Student: The target is the Thoeris protein ThsB TIR-like domain-containing protein, with this sequence: MKKLKVFISFDYEHDLDIKNNFIAQSQNVDIPFIISDISIKDPISEKWKIEARNRIQKSDCMIVLCGESTKDAKGVAAEVSIAQELNKRYILIKGRKKKEVTKPLNSLSEDQIIKWKWKDILKEINNLK

The starting minibinder is: SLEEAREAAKKLSSAFPVVLQLIPPLVKDDIQDPDDIIEIFADEEKFEEAKKKVEEYLKANPEYASDILEAMEEVRKAVKEEQKRVEEEEKKRQ

Co-folded model of the target and the binder:
Amino acid sequence: MKKLKVFISFDYEHDLDIKNNFIAQSQNVDIPFIISDISIKDPISEKWKIEARNRIQKSDCMIVLCGESTKDAKGVAAEVSIAQELNKRYILIKGRKKKEVTKPLNSLSEDQIIKWKWKDILKEINNLK
Amino acid sequence: SLEEAREAAKKLSSAFPVVLQLIPPLVKDDIQDPDDIIEIFADEEKFEEAKKKVEEYLKANPEYASDILEAMEEVRKAVKEEQKRVEEEEKKRQ
């Protein structure tokens, strides 16, 4: 069975728990995708940008796990921009239940943050095919 | 404080993701939040159940030793301190 390869983008400095929660749940759900890559720590160089582009290019789509400081996460902004340049579709997911989350700086005005409900997530992933 | 309990819960989840798979209320089909951990760790019976499951896991995986249990106790301590603060505030109103 050929599953979509997903790149997970998240605020490495503040939201590592969100990423861990998402991965843990994905292992307990019969999902039509695999997590092939995740955000690279410390997006500070041209070397980083080349590596990020290669990883995103190899993925079929991107999921952004949005936390409180996602708008300030330069790594997430760069990953979203790369996805846009490569015409990779992406989904923004609300990563905090009781806190307001923010969109990546480079996201589009029409990009909606969806609720963390696996039925909805799987529906959105299937729509990206 | 509540925020101290939240930070402790975030540190547990960040450092030891295996806890998220061992404690059934934390493995859900919707978002898990630091407050979900706080809720479990505030209840003595649920906390002892969670601790028992982690201890069973450590028995089979001894390389993880006491670090996980120590992190769990840090969350428990922060939660109990918040419970005490709330109780003292309630007394002041009465």

Tutor: All the structures and outcomes here are computed predictions about the interface, not measurements.

Student: The first mutant has E3F, K28R and D30E. Binder E3 and D30 form salt bridges with target K99 and K117 respectively, while K28 grazes target Q25 and W118. Is it predicted to be a stronger binder?

Tutor: No, a weaker one, with no reliable pose. Phenylalanine cannot keep the bridge to target K99, which may contribute. The starting sequence remains our working design.

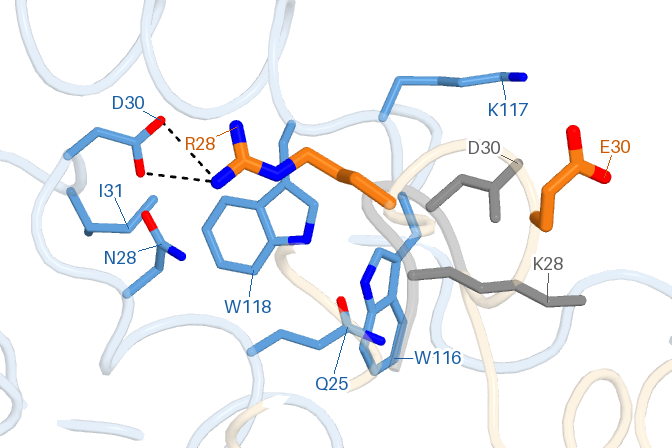
K28R and D30E are shown near target Q25, K117 and W118, with old side chains gray, new ones orange and target residues blue. Each close-up shows one of several predicted models, with close polar atoms joined by dashes; the discussion ignores those that don't recur across predictions.

Student: Take E3S, S14L and P17E. Binder E3 pairs with target K99, S14 touches target L16 and hydrogen-bonds with D17 and N20, and the proline rests on that N20. Is predicted binding stronger or weaker?

Tutor: Weaker, and the binder's placement becomes uncertain. Leucine may crowd the target helix where serine fits, though the other substitutions could also be responsible.

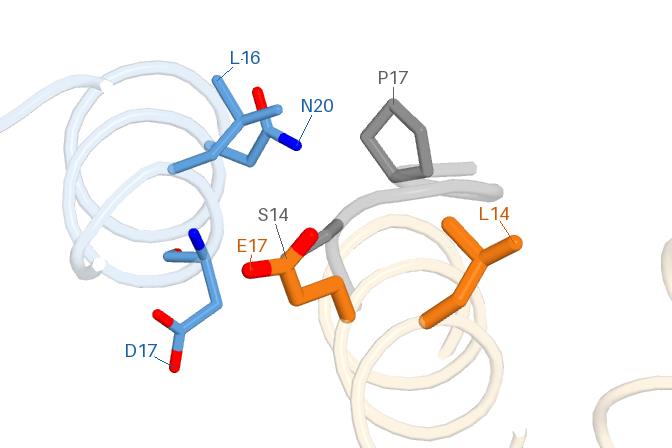
S14L and P17E are laid onto the earlier pose beside target L16, D17 and N20.

Student: Suppose that serine changes through S14G, alongside D29N and Q32M. Binder D29 skims the target around W116, and Q32 lies against target N21. How would this fare against the working design?

Tutor: Likely worse, and no dependable complex emerges. Glycine may loosen the binder's first helix, and methionine puts a nonpolar group beside a polar target residue.

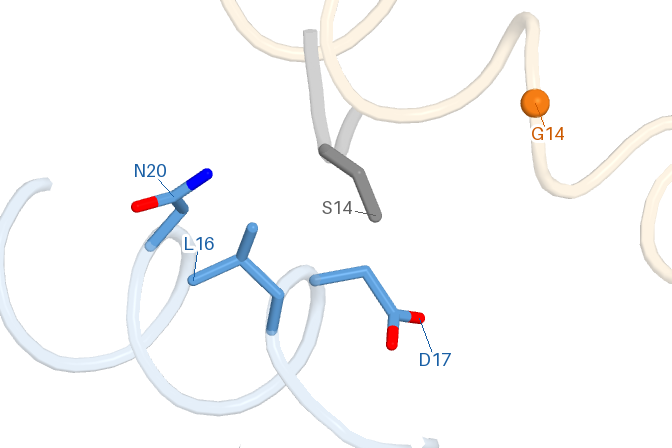
S14G is laid onto the earlier pose near target L16, D17 and N20.

Student: Binder P24 has no steady contact, while D30 bridges to target K117 and bonds through its backbone to target Q25. Does P24A with D30E reduce predicted affinity?

Tutor: Yes, it seems to decrease. Without a trustworthy pose, contacts cannot explain why these modest changes hurt.

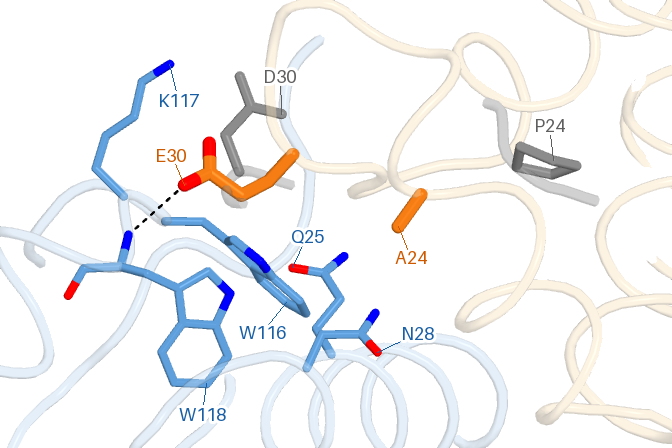
D30E and P24A are shown with target Q25, N28 and K117.

Student: Binder V18 makes no lasting contact, and Q21 hydrogen-bonds to target Q27. Would V18I with Q21R be expected to raise or lower binding?

Tutor: Lower it, most likely. The binding arrangement is unresolved, but the longer, charged arginine might fail to reproduce glutamine's hydrogen bond.

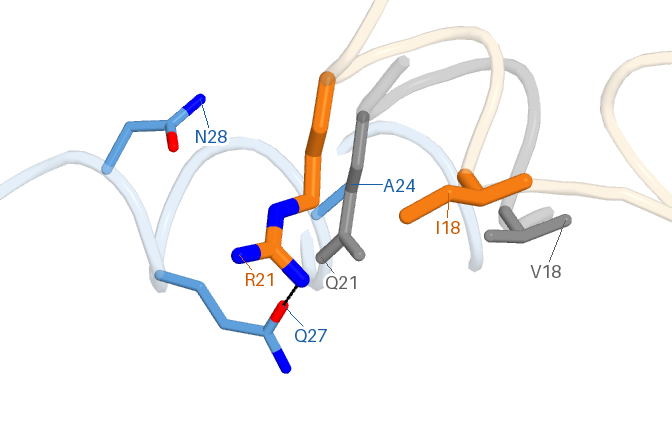
Q21R and V18I are shown with target A24, Q27 and N28.

Student: S14Y and D30F replace the binder's serine beside target L16 and its aspartate paired with target K117. Is this mutant a stronger binder in the predictions?

Tutor: No, it is predicted to be weaker, and it finds no convincing position. Tyrosine may be too bulky against the target helix, and phenylalanine offers no charge to the target's lysines.

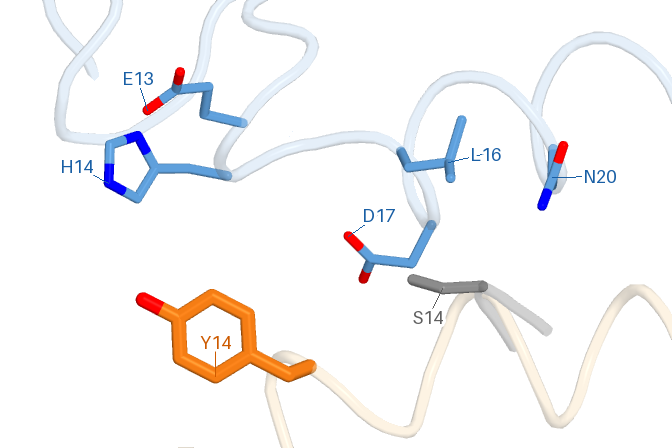
S14Y is laid onto the earlier pose near target H14, L16, D17 and N20.

Student: Binder V27 leans on target N28, and P34 brushes target D17 and R96. With V27T and P34Q, is modelled binding stronger or weaker?

Tutor: Weaker, with no clear pose to inspect. Both substitutions add polarity, and losing proline may also loosen the start of the binder's third helix.

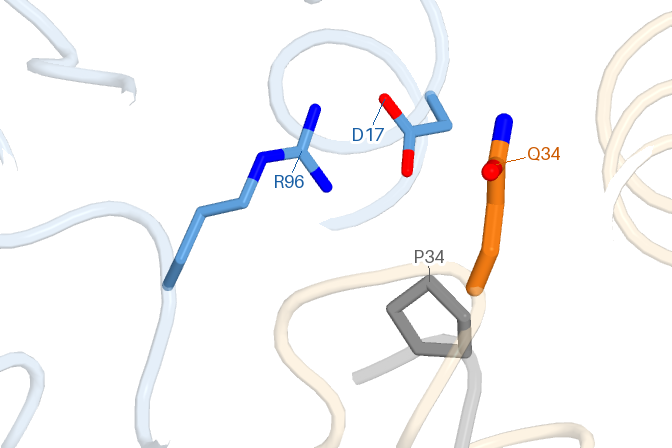
P34Q is shown beside target D17 and R96.

Student: Consider K28V, I31K and D33E. Binder K28 hardly reaches the target, I31 nestles against target G95, R96, K97 and W116, and D33 bonds to the backbone of target K97 and K98. How would this mutant fare?

Tutor: Likely worse than the working design, and its docking is uncertain. My inference is that a lysine suits this already positive target patch poorly, while glutamate may overreach the backbone bonds.

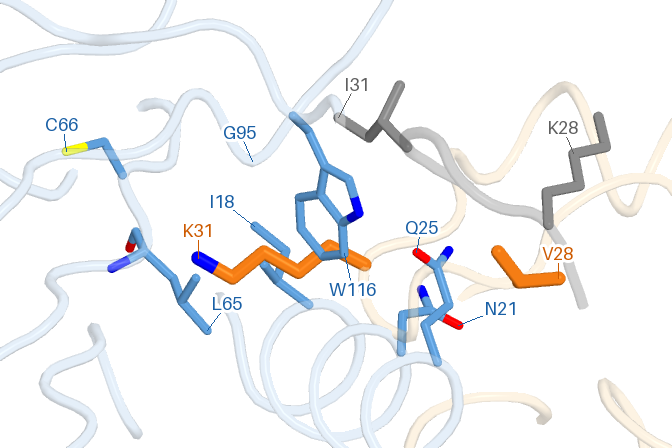
I31K and K28V are laid onto the earlier pose near target Q25, G95 and W116.

Student: I31L changes that same nestled isoleucine, and Q32L replaces the binder's glutamine on target N21. Does the pair reduce computed affinity?

Tutor: Yes, it appears to fall, and no firm pose results. The site may be sensitive to shape at binder position 31, or may prefer a polar residue at 32.

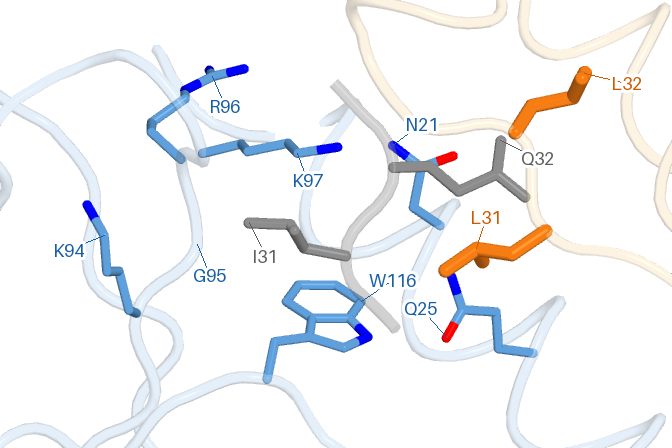
I31L and Q32L are laid onto the earlier pose near target N21, G95, R96 and W116.

Student: Binder K10 touches target D17 but sits near the like-charged R96. Binder D29 makes only glancing contacts, and D30 bridges to target K117. Would K10M, D29E and D30A be expected to raise or lower binding?

Tutor: Lower it, most likely, with no credible placement. Losing attraction to target D17 and K117 may outweigh any relief from repulsion.

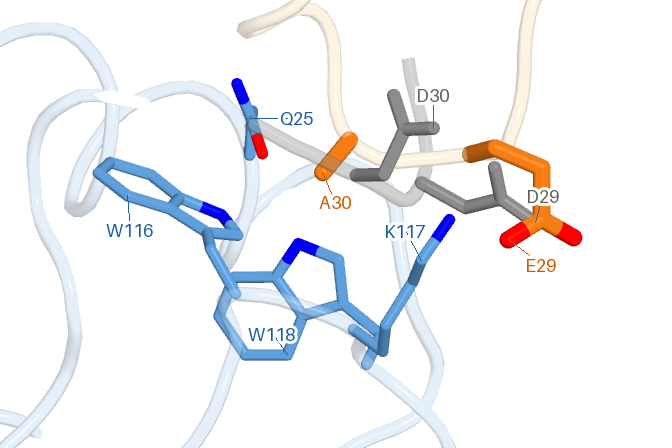
D30A and D29E are shown near target Q25, W116, K117 and W118.

Student: Q21E alters the binder's hydrogen-bond partner for target Q27, and K28A trims a lysine that brushes target Q25 and W118. Is this predicted to bind more strongly?

Tutor: No, more weakly, and its pose is in doubt. Glutamate lacks glutamine's side-chain hydrogen-bond donor, which could matter here. The working design is still the starting sequence.

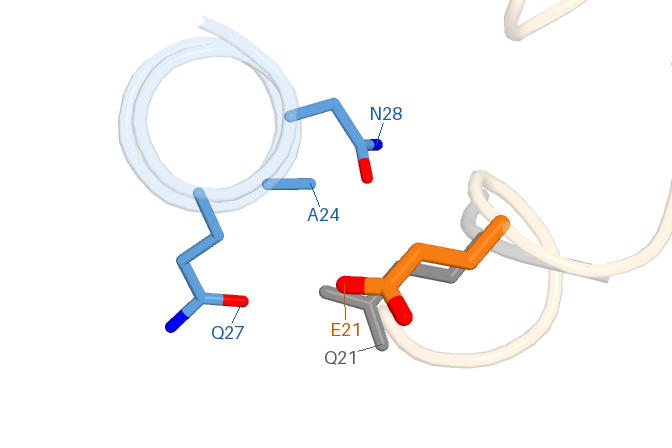
Q21E is laid onto the earlier pose beside target A24, Q27 and N28.

Student: D30E and I31P change the binder's aspartate paired with target K117 and its isoleucine against target G95, R96, K97 and W116. Is predicted binding stronger or weaker?

Tutor: Much stronger, and this becomes the working design. Binder P31 keeps the isoleucine's partners, while E30 keeps the backbone bond to target Q25 and now bridges to target K97. Binder K10 and V27 gain hydrogen bonds with target H14 and Q25, and binder L26 meets target N28. Proline may stiffen the loop in a useful shape. D30E also appears in two losing mutants, so it seems to depend on its company, but neither substitution is tested alone.

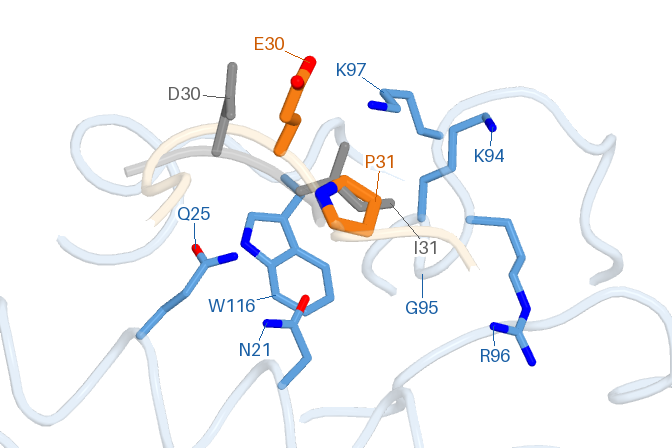
I31P and D30E are shown with target Q25, G95, R96, K97 and W116.

Student: Binder P17 rests on target N20, and V27 now has that backbone bond to target Q25. How would P17I with V27A fare against the new working design?

Tutor: Likely worse. Binder I17 reaches target N21 and A24 as well as N20, and A27 keeps the backbone bond. But binder K10, L26 and D33 lose contacts with target H14, N28 and R96 respectively, so extra local packing may come at the expense of the wider fit.

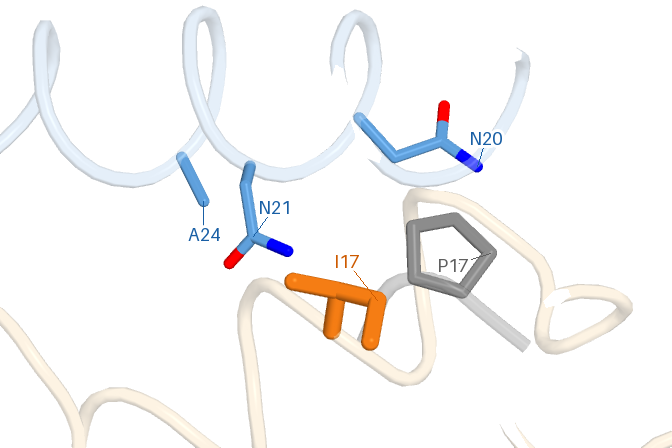
P17I is shown against target N20, N21 and A24.

Student: Binder S14 touches target L16 and bonds with D17 and N20, while binder L20 lies on target N20 and N21. Does S14A with L20I reduce predicted affinity?

Tutor: No, it seems to increase, and both substitutions are carried forward. Binder A14 gives up the bond to target D17 but keeps the other contacts, and I20 keeps leucine's partners. Binder E3 and K10 gain salt bridges with target K99 and E68, though some contacts elsewhere go. Alanine is small and favors helices, which may explain why it fares better than leucine, tyrosine or glycine, but L20I could share the credit.

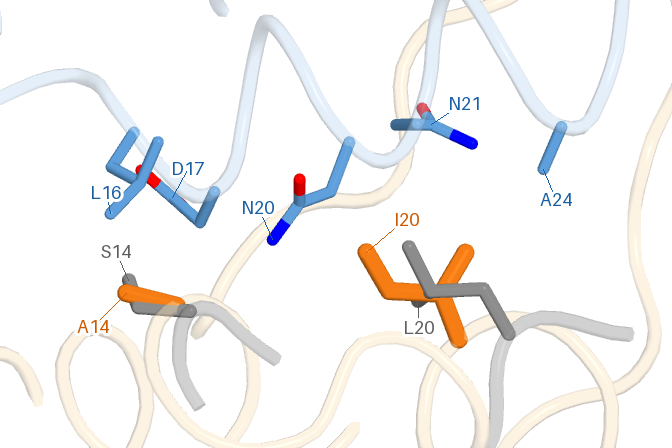
S14A and L20I are shown with target L16, D17, N20 and N21.

Student: Binder P24 and V79 have no steady target contact, while Q32 touches target N21 and bonds to it through the backbone. Would P24A, Q32E and V79A be expected to raise or lower binding?

Tutor: Raise it, most likely, and all three join the working design. Binder E32 bridges to target K97 and K117, and the binder's A24 meets the target's A24. Binder A79 still makes no steady contact, and I20 loses its touch on target N20. An acid between two lysines is a plausible source of the gain, though it is not isolated. P24A also occurs in an earlier losing pair, so context seems to matter.

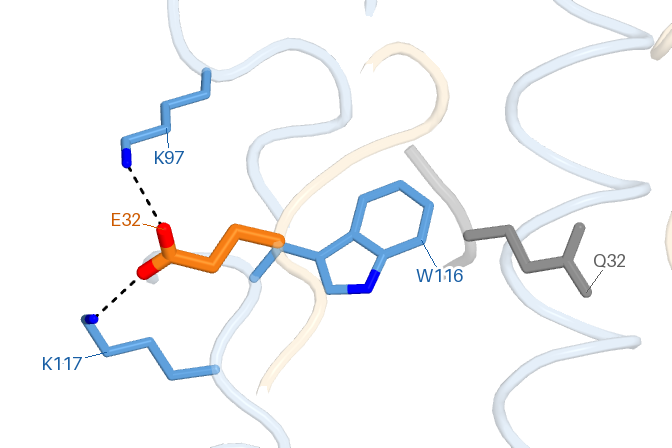
Q32E is shown near target K97, W116 and K117, with the old binder laid onto the new pose.

Student: In this working design, neither V27 nor E90 steadily touches the target. Is the mutant with V27G and E90K predicted to be a stronger binder?

Tutor: No, a far weaker one. Neither new residue makes steady contact, and binder D33 and D36 even gain interactions with target K98 and K97, so the contacts don't explain it. Glycine might slacken the loop, or the added positive charge might be unwelcome.

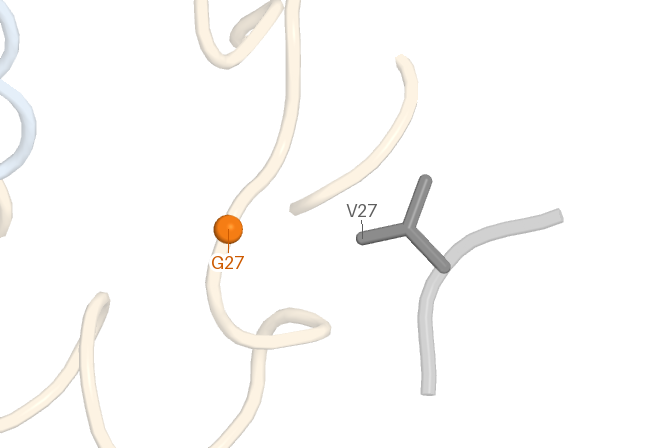
V27G is shown with the old binder laid onto the new pose and no target residue close enough to draw.

Student: What about V27G with A15K and V18I, all at binder positions without steady contacts? Is computed binding stronger or weaker?

Tutor: Weaker. The new residues make no steady contacts either, but the pose shifts. Binder R6 gains a bridge to target E68, while binder E3 loses its bridge to target K99 and S13 its backbone bond to target N20. Both glycine mutants lose, which suggests, without proving, that valine supports the loop's shape.

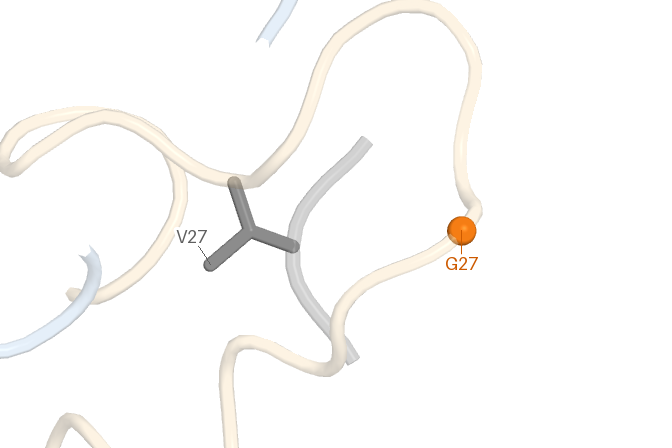
V27G appears with the old binder laid onto the new pose, with no target residue near enough to include.

Student: The binder's A24 touches the target's A24, and binder D33 lies against target K97 and bonds to its backbone. How would A24L with D33Q fare?

Tutor: Likely far worse than the working design, with no reliable complex. Leucine may overfill a close alanine-to-alanine contact, and glutamine removes a short acid from beside the target's lysine-rich loop.

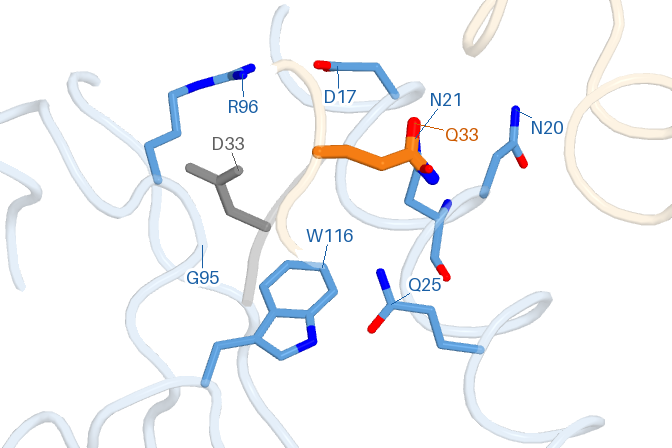
D33Q is laid onto the earlier pose near target N21, G95, R96 and W116.

Student: Binder S13 touches target D17 and hydrogen-bonds to N20 and N21, while binder Q21 now only grazes target A24 and Q27. Does S13H with Q21I reduce predicted affinity?

Tutor: Yes, it seems to drop sharply, and the binder cannot be placed with confidence. Histidine may be too large for serine's niche, and isoleucine may suit the polar edge poorly.

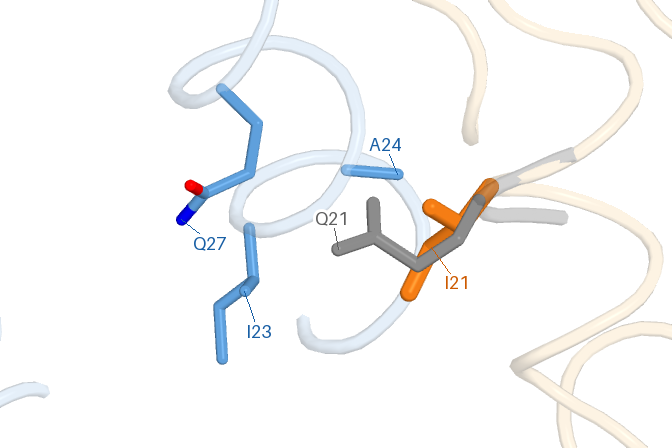
Q21I is laid onto the earlier pose beside target I23, A24 and Q27.

Student: Which design comes out best overall?

Tutor: The one carrying S14A, L20I, P24A, D30E, I31P, Q32E and V79A. It is predicted to bind far better than the start, with a confidently modelled interface: SLEEAREAAKKLSAAFPVVIQLIAPLVKDEPEDPDDIIEIFADEEKFEEAKKKVEEYLKANPEYASDILEAMEEVRKAAKEEQKRVEEEEKKRQ

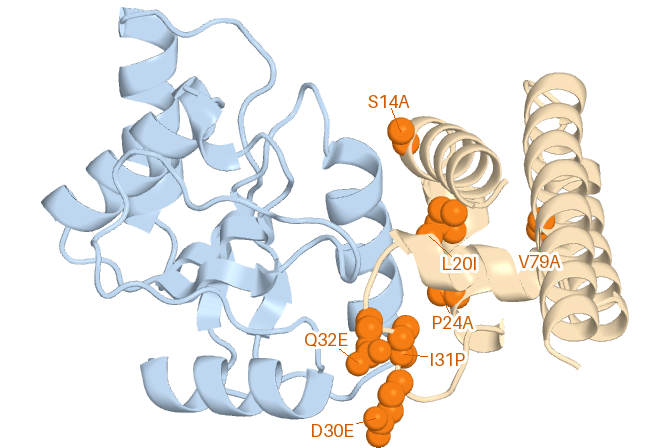
The whole final complex is shown with the target pale blue, the binder pale orange and side chains that differ from the start as orange spheres.

Student: So what does this target want from a binder?

Tutor: The predictions favor compact side chains along the target's helical stretch from L16 to A24. The binder supplies a hydrogen-bonding serine at 13, alanines at 14 and 24, proline at 17 and a moderately sized hydrophobic residue at 20.

They also favor acids facing the target's lysines: binder E32 between target K97 and K117, binder D33 at the backbone of that K97, and binder E3 by target K99. Prolines flank the acidic pair, with binder P31 finally resting on target Q25, and P34 on target I18, N21 and W116.

They discourage bulk at binder positions 13, 14 and 24, glycine at 27, lysine at 31, nonpolar residues at 32, and replacing D33 or Q21. Every mutant combines substitutions, so each of these preferences remains an inference.